# Mutating a minibinder against a gamma-butyrobetaine hydroxylase-like domain

The target was the gamma-butyrobetaine hydroxylase-like N-terminal domain-containing protein from Leptospirillum.

Target sequence: MTPMPSSVKPVEGRSVLIEWQDGHSSLYENVYLREHCQCAECVHEWTGEKLISRERIPADIRPVSVSAVGNYALSIRFSDGHGTGVYSYELLRKICPCPLCKA

Starting binder sequence: DYRRLYRRIRRRFVRALSNDDSESRRELKRMARFFKRNFVLSPRVQRILDRILDNEEDDFELSAEEKVMMHRAFDRHMKDFVRRLLQ

Computed backbone of the complex, before any changes:
């Protein structure tokens, strides 16, 4: 159902390009990704509330490293010292900002 | 040191969430029982653990969202537990 990424690359210091195994491409601004982090520091365990907002994210934030978590997610460490970032493939496709994915 | 043990346990946990073979499913059940016994967990996580434990056929599937919820619970609770265990 949700395809896995085939590549993950930074673009121009402000964005991350994900190419998917189904041929789709998604371009995410770094701030946008950081805002959607699903880790324990960014999502309240009991309520599911987002604990991070765009205003608190540095405009020049950058991913420092990206790795796979099992077969279901990416781990992304950011330059603000946030090293616990987790992003499911399902979430990443859902939040893809391209016109075809935004409904 | 506890960090090395923690990383090893975490790797087993991620593998158990990712694979659907019998060994991984048994491991996930063991971890679910451990979590229920040792941590105070949200109702949403509690329901996932119950579904894992109530499935007698060992053929359940977790959604990506459920896997992330389990991952968050692990990251929140397990590091400190392992640290205390080795002191």

All structures and outcomes here were computed from predictions of the binding interface, not measured.

## 1. L17Y/R72K

Mutations L17Y/R72K: predicted binding was greatly weakened relative to the baseline, the starting design. Binder L17 in helix 1 had rested against target Y72. Binder R72 in helix 4 had hydrogen-bonded to the backbone of target Q38 and lain along Q38, C39, A40 and V43. The mutant could not be placed reliably. Lysine keeps the charge but lacks arginine's flat guanidinium group, which may have mattered.

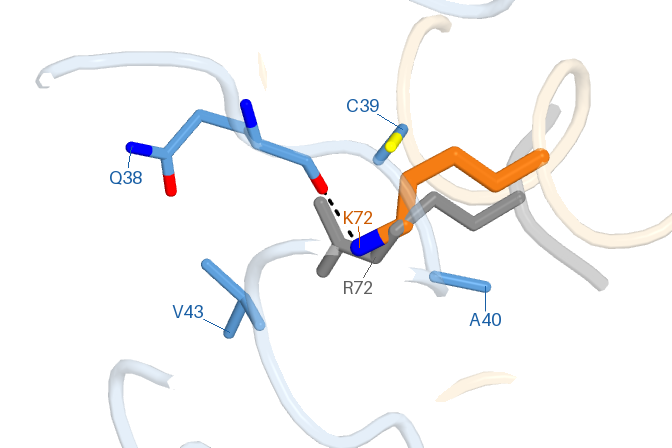
Binder R72K beside target Q38, C39, A40 and V43, with the old side chain gray, the new one orange and target residues blue. These views use one predicted model apiece and draw its polar contacts as dashes; the text goes by what most predictions agree on, which may be fewer bonds.

## 2. S42L/E65H

Mutant S42L/E65H; modelled target binding was sharply diminished. Binder loop residue S42 had hydrogen-bonded to the backbone of target E45 and touched W46, while binder E65 only grazed target E90. No dependable complex emerged. Leucine has no hydroxyl for that bond, a possible cause, though the two mutations were not separated.

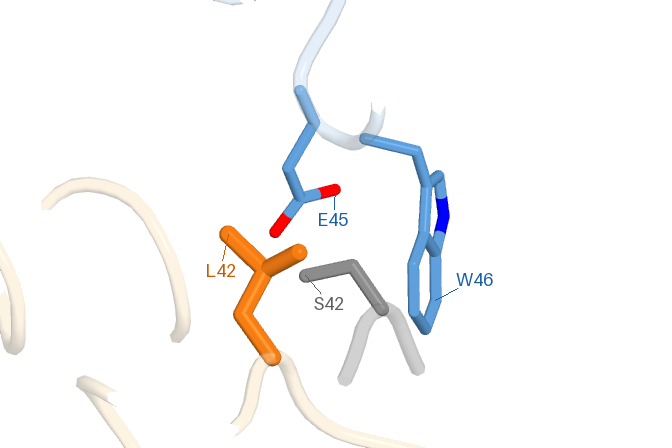
Binder S42L beside target E45 and W46.

## 3. A64W/H71F

The A64W/H71F variant was predicted to bind far less tightly than the baseline. In binder helix 4, A64 had sat at the edge of target S88 and E90, and H71 had hydrogen-bonded to target Y72. The mutant's position was uncertain. Phenylalanine cannot make histidine's bond, and tryptophan may have been difficult to accommodate.

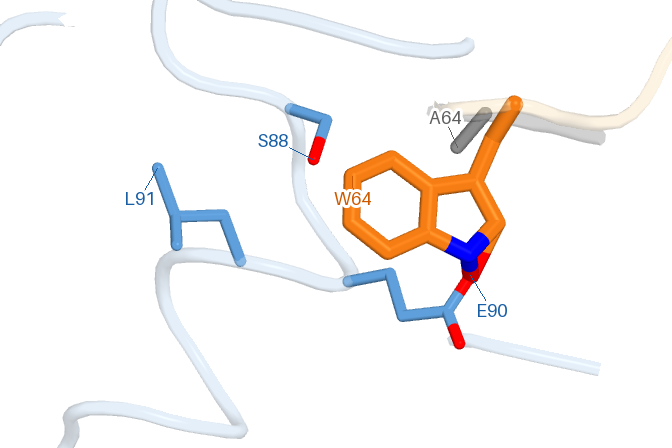
Binder A64W beside target S88, E90 and L91.

## 4. L41H/S42N

The L41H/S42N variant was dropped, with worse predicted binding. Binder N42 kept serine's contacts with target E45 and W46, while binder H41 brushed only W46, where leucine had brushed both. Farther away, binder S18 lost its hydrogen bonds to target N71, and binder V68 left target Q38. The altered loop may have changed how the helices sat.

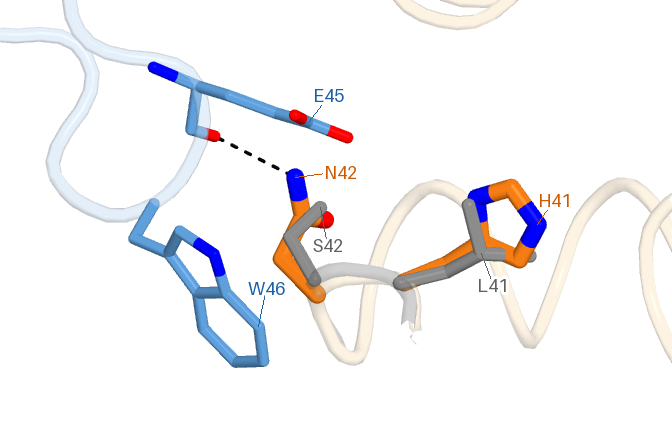
Binder L41H/S42N beside target E45 and W46.

## 5. K67F/R72V

The computed affinity of K67F/R72V trailed the baseline's by a wide margin. Binder K67 had leaned on target Y72, and binder R72 had spanned the target loop from Q38 to V43. No convincing arrangement was found for the mutant. Valine offers neither arginine's reach nor its hydrogen-bond donors, so it probably served that loop poorly.

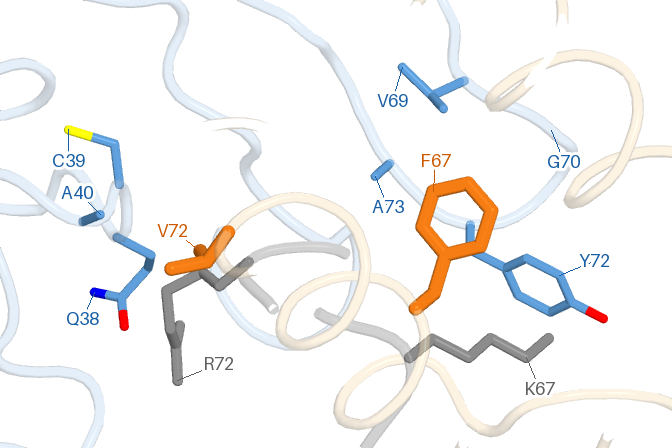
Binder K67F/R72V with target Q38, C39, A40, V69 and Y72.

## 6. L17I/R72L

For L17I/R72L, binding was expected to fall steeply. The complex was too uncertain to show whether binder I17 still met target Y72. At binder position 72, leucine could mimic arginine's nonpolar stem but not its polar tip, suggesting that hydrophobic contact was insufficient near the backbone of target Q38.

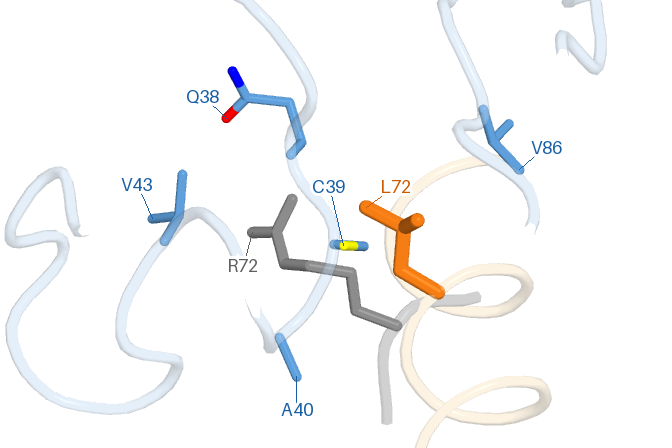
Binder R72L beside target Q38, C39, A40, V43 and V86.

## 7. H71Y/R72Y

Mutations H71Y/R72Y: predicted binding was severely weakened relative to the baseline. These binder neighbours had hydrogen-bonded to target Y72 and the Q38 backbone, respectively, and their replacement left no trustworthy binding mode. Tyrosine can also donate a hydrogen bond, but its rigid ring may have held the hydroxyl away from those partners.

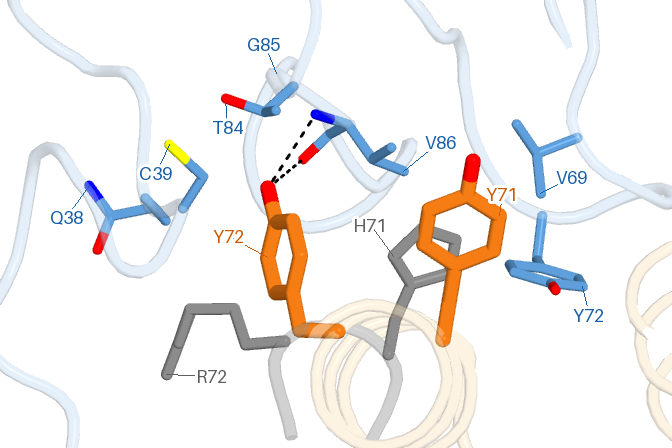
Binder H71Y/R72Y with target Q38, C39, V69, Y72 and V86.

## 8. L17K/K67M

Mutant L17K/K67M; modelled target binding was diminished. Both new side chains still lay against target Y72. Binder H71 gained contact with target V86, and binder R72 gained a hydrogen bond to target Q38. However, binder S18 lost its hold on target G70 and N71, which apparently outweighed those gains.

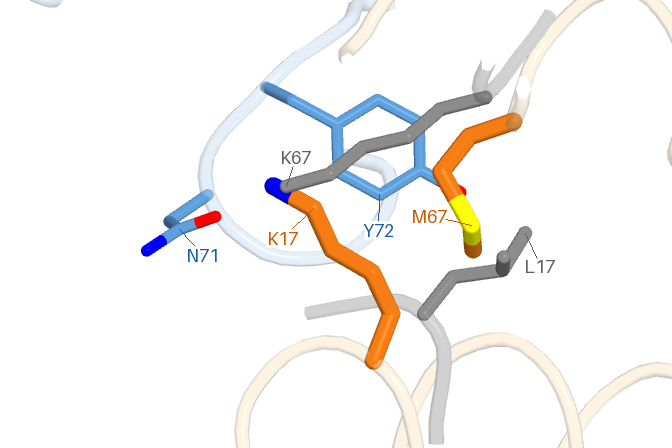
Binder L17K/K67M beside target N71 and Y72.

## 9. S18L/H77Q

The S18L/H77Q variant was predicted to bind much less tightly than the baseline. Binder S18 had nestled against target G70 and hydrogen-bonded with N71, while binder H77 had bonded to target E45. The mutant's contacts could not be read with confidence. A small hydroxyl suits a close approach to the target backbone, which leucine may have obstructed, although H77Q could also have contributed.

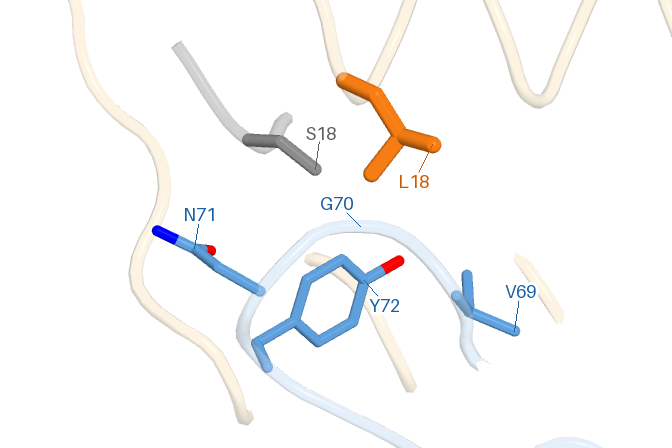
Binder S18L beside target V69, G70, N71 and Y72.

## 10. L41Y/A64L

The L41Y/A64L variant brought no clear predicted gain or loss, so the baseline stayed. Binder Y41 skimmed target E45 and W46 as leucine had. Binder L64 reached target T2, Y72 and E90, well beyond alanine's slight contact. Binder S42 and H71 also gained contacts, while binder V68 lost target V86. The added packing did not translate into a better design.

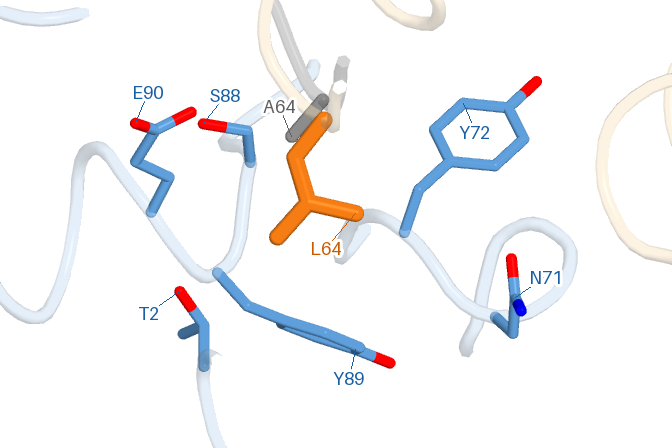
Binder A64L among target T2, Y72, S88 and E90.

## 11. V14Y/S18Y

The computed affinity of V14Y/S18Y trailed that of the baseline. In binder helix 1, Y14 extended valine's contact with target V69 to Y72, A73 and V86. Binder Y18 exchanged target G70 and N71 for Y72, E90 and a hydrogen bond to S88. The whole binder shifted, forming some new bonds but pulling its L17 and K67 off target Y72. The two rings seemed too bulky for the original fit.

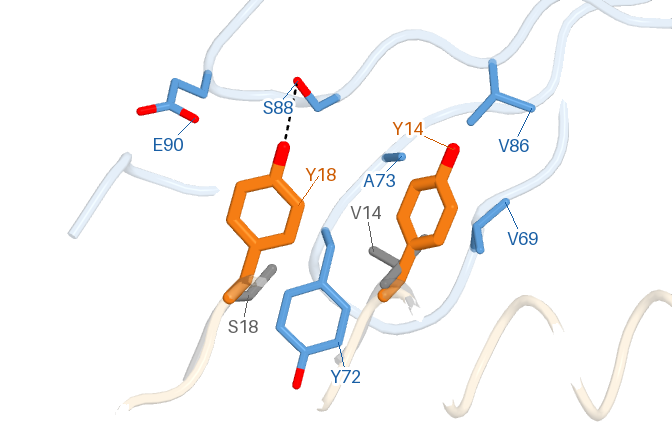
Binder V14Y/S18Y, with the old binder laid onto the new pose, near target V69, Y72, A73, V86, S88 and E90.

## 12. R44H/K67F

For R44H/K67F, binding was expected to fall. Binder R44 in helix 3 had lightly touched target T47 and G48, whereas histidine found no lasting partner. Binder F67 kept target Y72 and added V69, but binder L17 lost target Y72, and binder S18 lost target G70 and a backbone bond to N71. The new ring may have displaced helix 1.

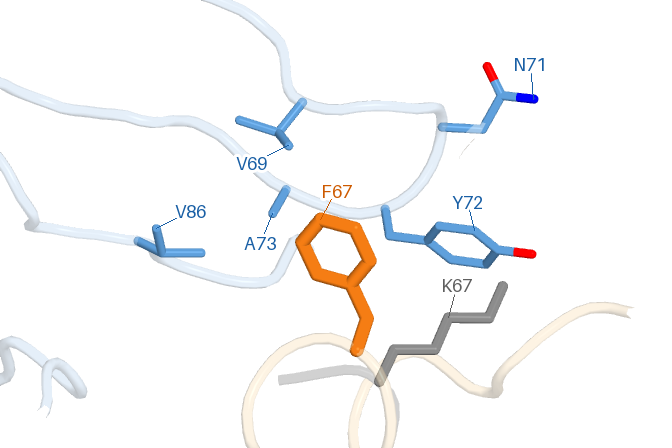
Binder K67F beside target V69, N71, Y72, A73 and V86.

## 13. V40R/A64S

Mutations V40R/A64S: predicted binding improved, and this mutant became the baseline. Binder loop residue R40 lay against target W46, as valine had. Binder S64 met target Y72 and formed hydrogen bonds with E90 that alanine had lacked. Binder S63 also bonded to target E90, while binder R72 lost some contact with target Q38. A small polar residue at the start of helix 4 plausibly suited this site, though V40R may have shared the credit.

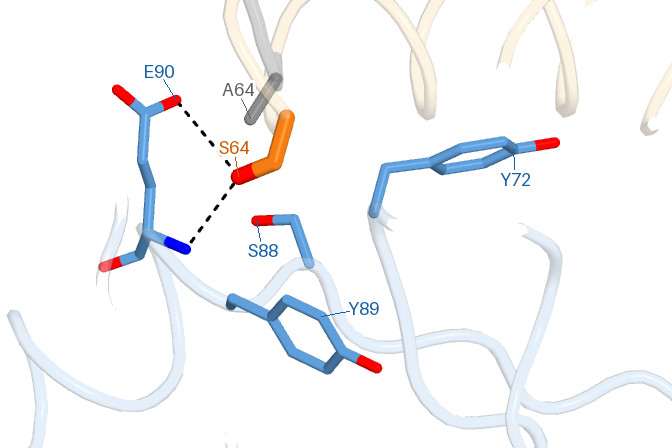
Binder A64S beside target Y72, S88, Y89 and E90.

## 14. L41Y/R44Y

Mutant L41Y/R44Y; modelled target binding was greatly diminished against the new baseline. Binder Y41 stayed marginal to target E45 and W46, and binder Y44 gave up arginine's faint contact with target T47 and G48. Binder V68 lost target Q38, and binder H77 lost its bond to target E45. L41Y had been tolerated in mutant 10, casting suspicion on R44Y, although the background differed.

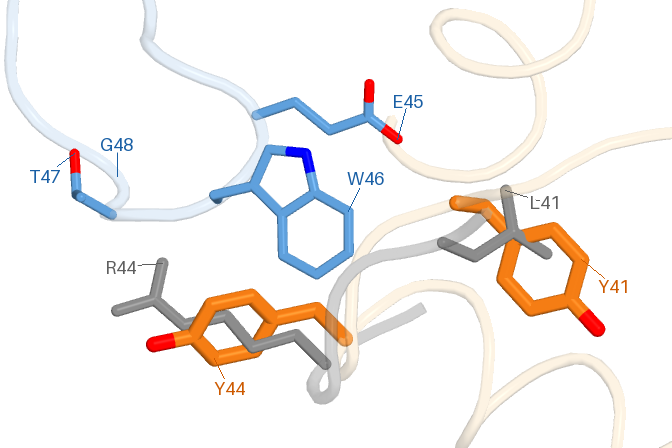
Binder L41Y/R44Y beside target E45, W46, T47 and G48.

## 15. S64Y/K67M

The S64Y/K67M variant was predicted to bind less tightly than the baseline. Binder Y64 touched target T2, Y72, Y89 and E90 and bonded to the T2 backbone, but the hydrogen bonds from binder positions 63 and 64 to target E90 disappeared. Binder M67 kept target Y72 without the bond that lysine made to N71 in this baseline. Broader contact apparently could not replace those polar links.

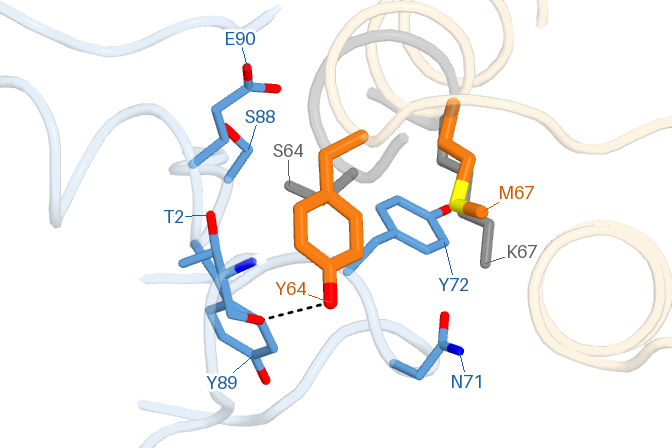
Binder S64Y/K67M among target T2, N71, Y72, Y89 and E90.

## 16. V14I/L86F

The V14I/L86F variant was a keeper, predicted to bind better, and became the baseline. Binder I14 rested on target V69 just as valine had, and binder position 86 in helix 4 had no persistent target contact before or after. Isoleucine's extra carbon may have improved the nonpolar fit, but the contacts did not explain the gain.

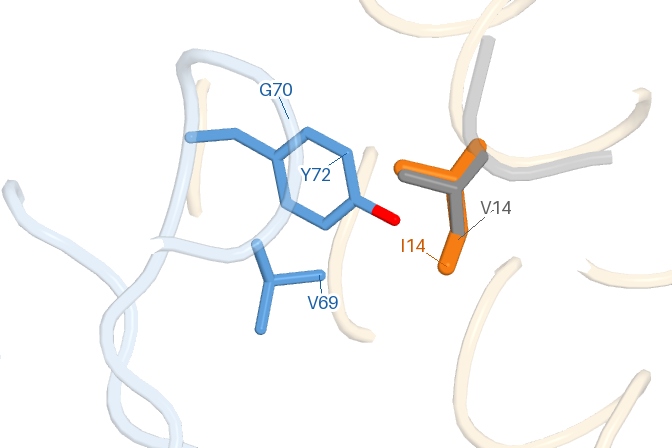
Binder V14I beside target V69, G70 and Y72.

## 17. L41A/E65Q

The computed affinity of L41A/E65Q fell far short of the baseline's. Binder E65 had sat close to the like charge of target E90. Glutamine removed that pairing, kept the backbone bond and added a hydrogen bond to target S88. Yet binder A41 no longer reached target E45, and binder V68, H71 and R72 lost packing against target Q38, Y72 and A40, respectively. Shortening the loop side chain may have unsettled helix 4.

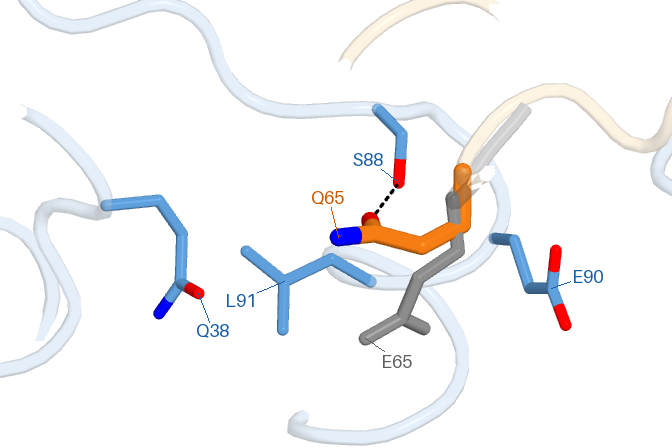
Binder E65Q beside target Q38, S88, E90 and L91.

## 18. L41A/R72M

For L41A/R72M, binding was expected to drop sharply. Binder A41 again only grazed target W46. Binder M72 touched target Q38 and C39 but lacked arginine's bond to the Q38 backbone and its reach to A40 and V43. Binder S18 and K67 also lost contacts with target N71. Methionine looked an incomplete substitute, although L41A might itself have accounted for the decline.

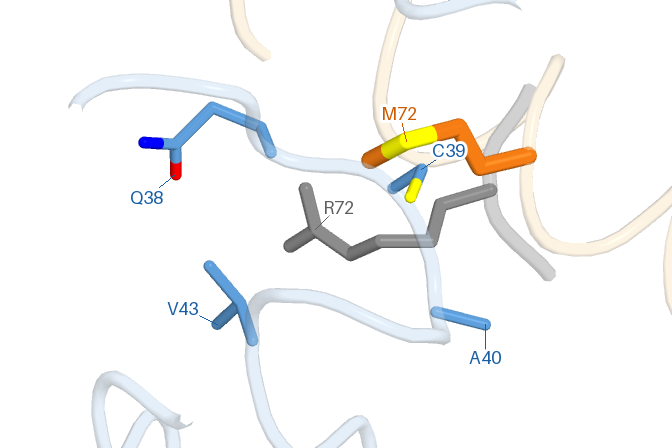
Binder R72M beside target Q38, C39, A40 and V43.

## 19. E57N/E65Q

Mutations E57N/E65Q: predicted binding was essentially unchanged, and the baseline was retained. Binder loop position 57 made no consistent target contact in either form. Binder Q65 kept the backbone bond to target E90, relieved the like-charge pairing and hydrogen-bonded to target Q38 and S88, without net benefit. Its tolerance here pointed to L41A as the likelier liability in mutant 17.

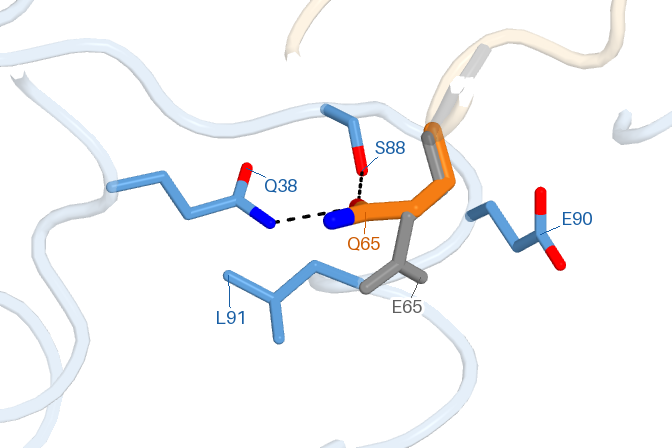
Binder E65Q with target Q38, S88, E90 and L91.

## The final design

The best design was mutant 16, which carried V14I/V40R/A64S/L86F. It was predicted to bind far better than the starting design, with a confidently modelled interface.

Final binder sequence: DYRRLYRRIRRRFIRALSNDDSESRRELKRMARFFKRNFRLSPRVQRILDRILDNEEDDFELSSEEKVMMHRAFDRHMKDFVRRLFQ

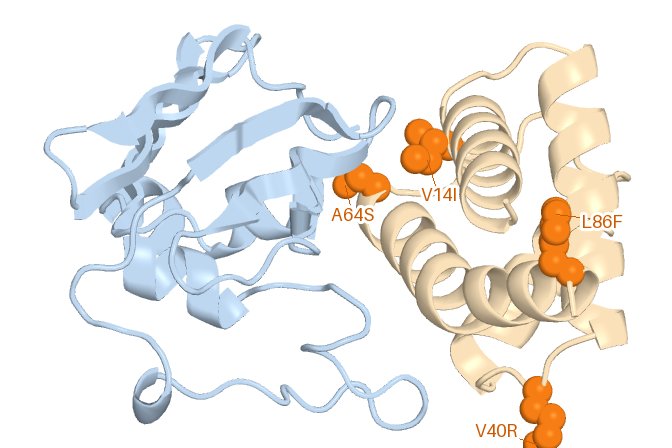
The whole final complex, with the target pale blue, the binder pale orange and side chains that differ from the start as orange spheres.

## What the predictions favored

Binder helix 4 carried most of the interface. Its R72 supplied a long side chain with a hydrogen-bonding tip for the target loop from Q38 to V43. Every mutant that replaced it fared far worse, though each carried a second mutation. Binder R76 and H77 met target E45 with a salt bridge and a hydrogen bond, while binder V68 offered a compact nonpolar surface to target Q38, Y72, V86 and S88.

Around target Y72, the predictions favored nonpolar binder L17 alongside K67 and H71, which could both pack and hydrogen-bond. They favored an aliphatic side chain at binder position 14 against target V69, and small hydroxyl-bearing serines at binder positions 18 and 64 against the backbones of target N71 and E90. Binder S42 and P43 covered target W46. The retained mutations arrived in pairs, V40R/A64S and V14I/L86F, so their individual contributions remained unresolved.

The predictions argued against enlarging binder S18 or S42, shrinking L41 to alanine, or replacing R44, even though the last two had little direct contact with the target. Above all, they disfavored gaining hydrophobic or aromatic contact at the cost of hydrogen bonds to target Q38, N71 and E90.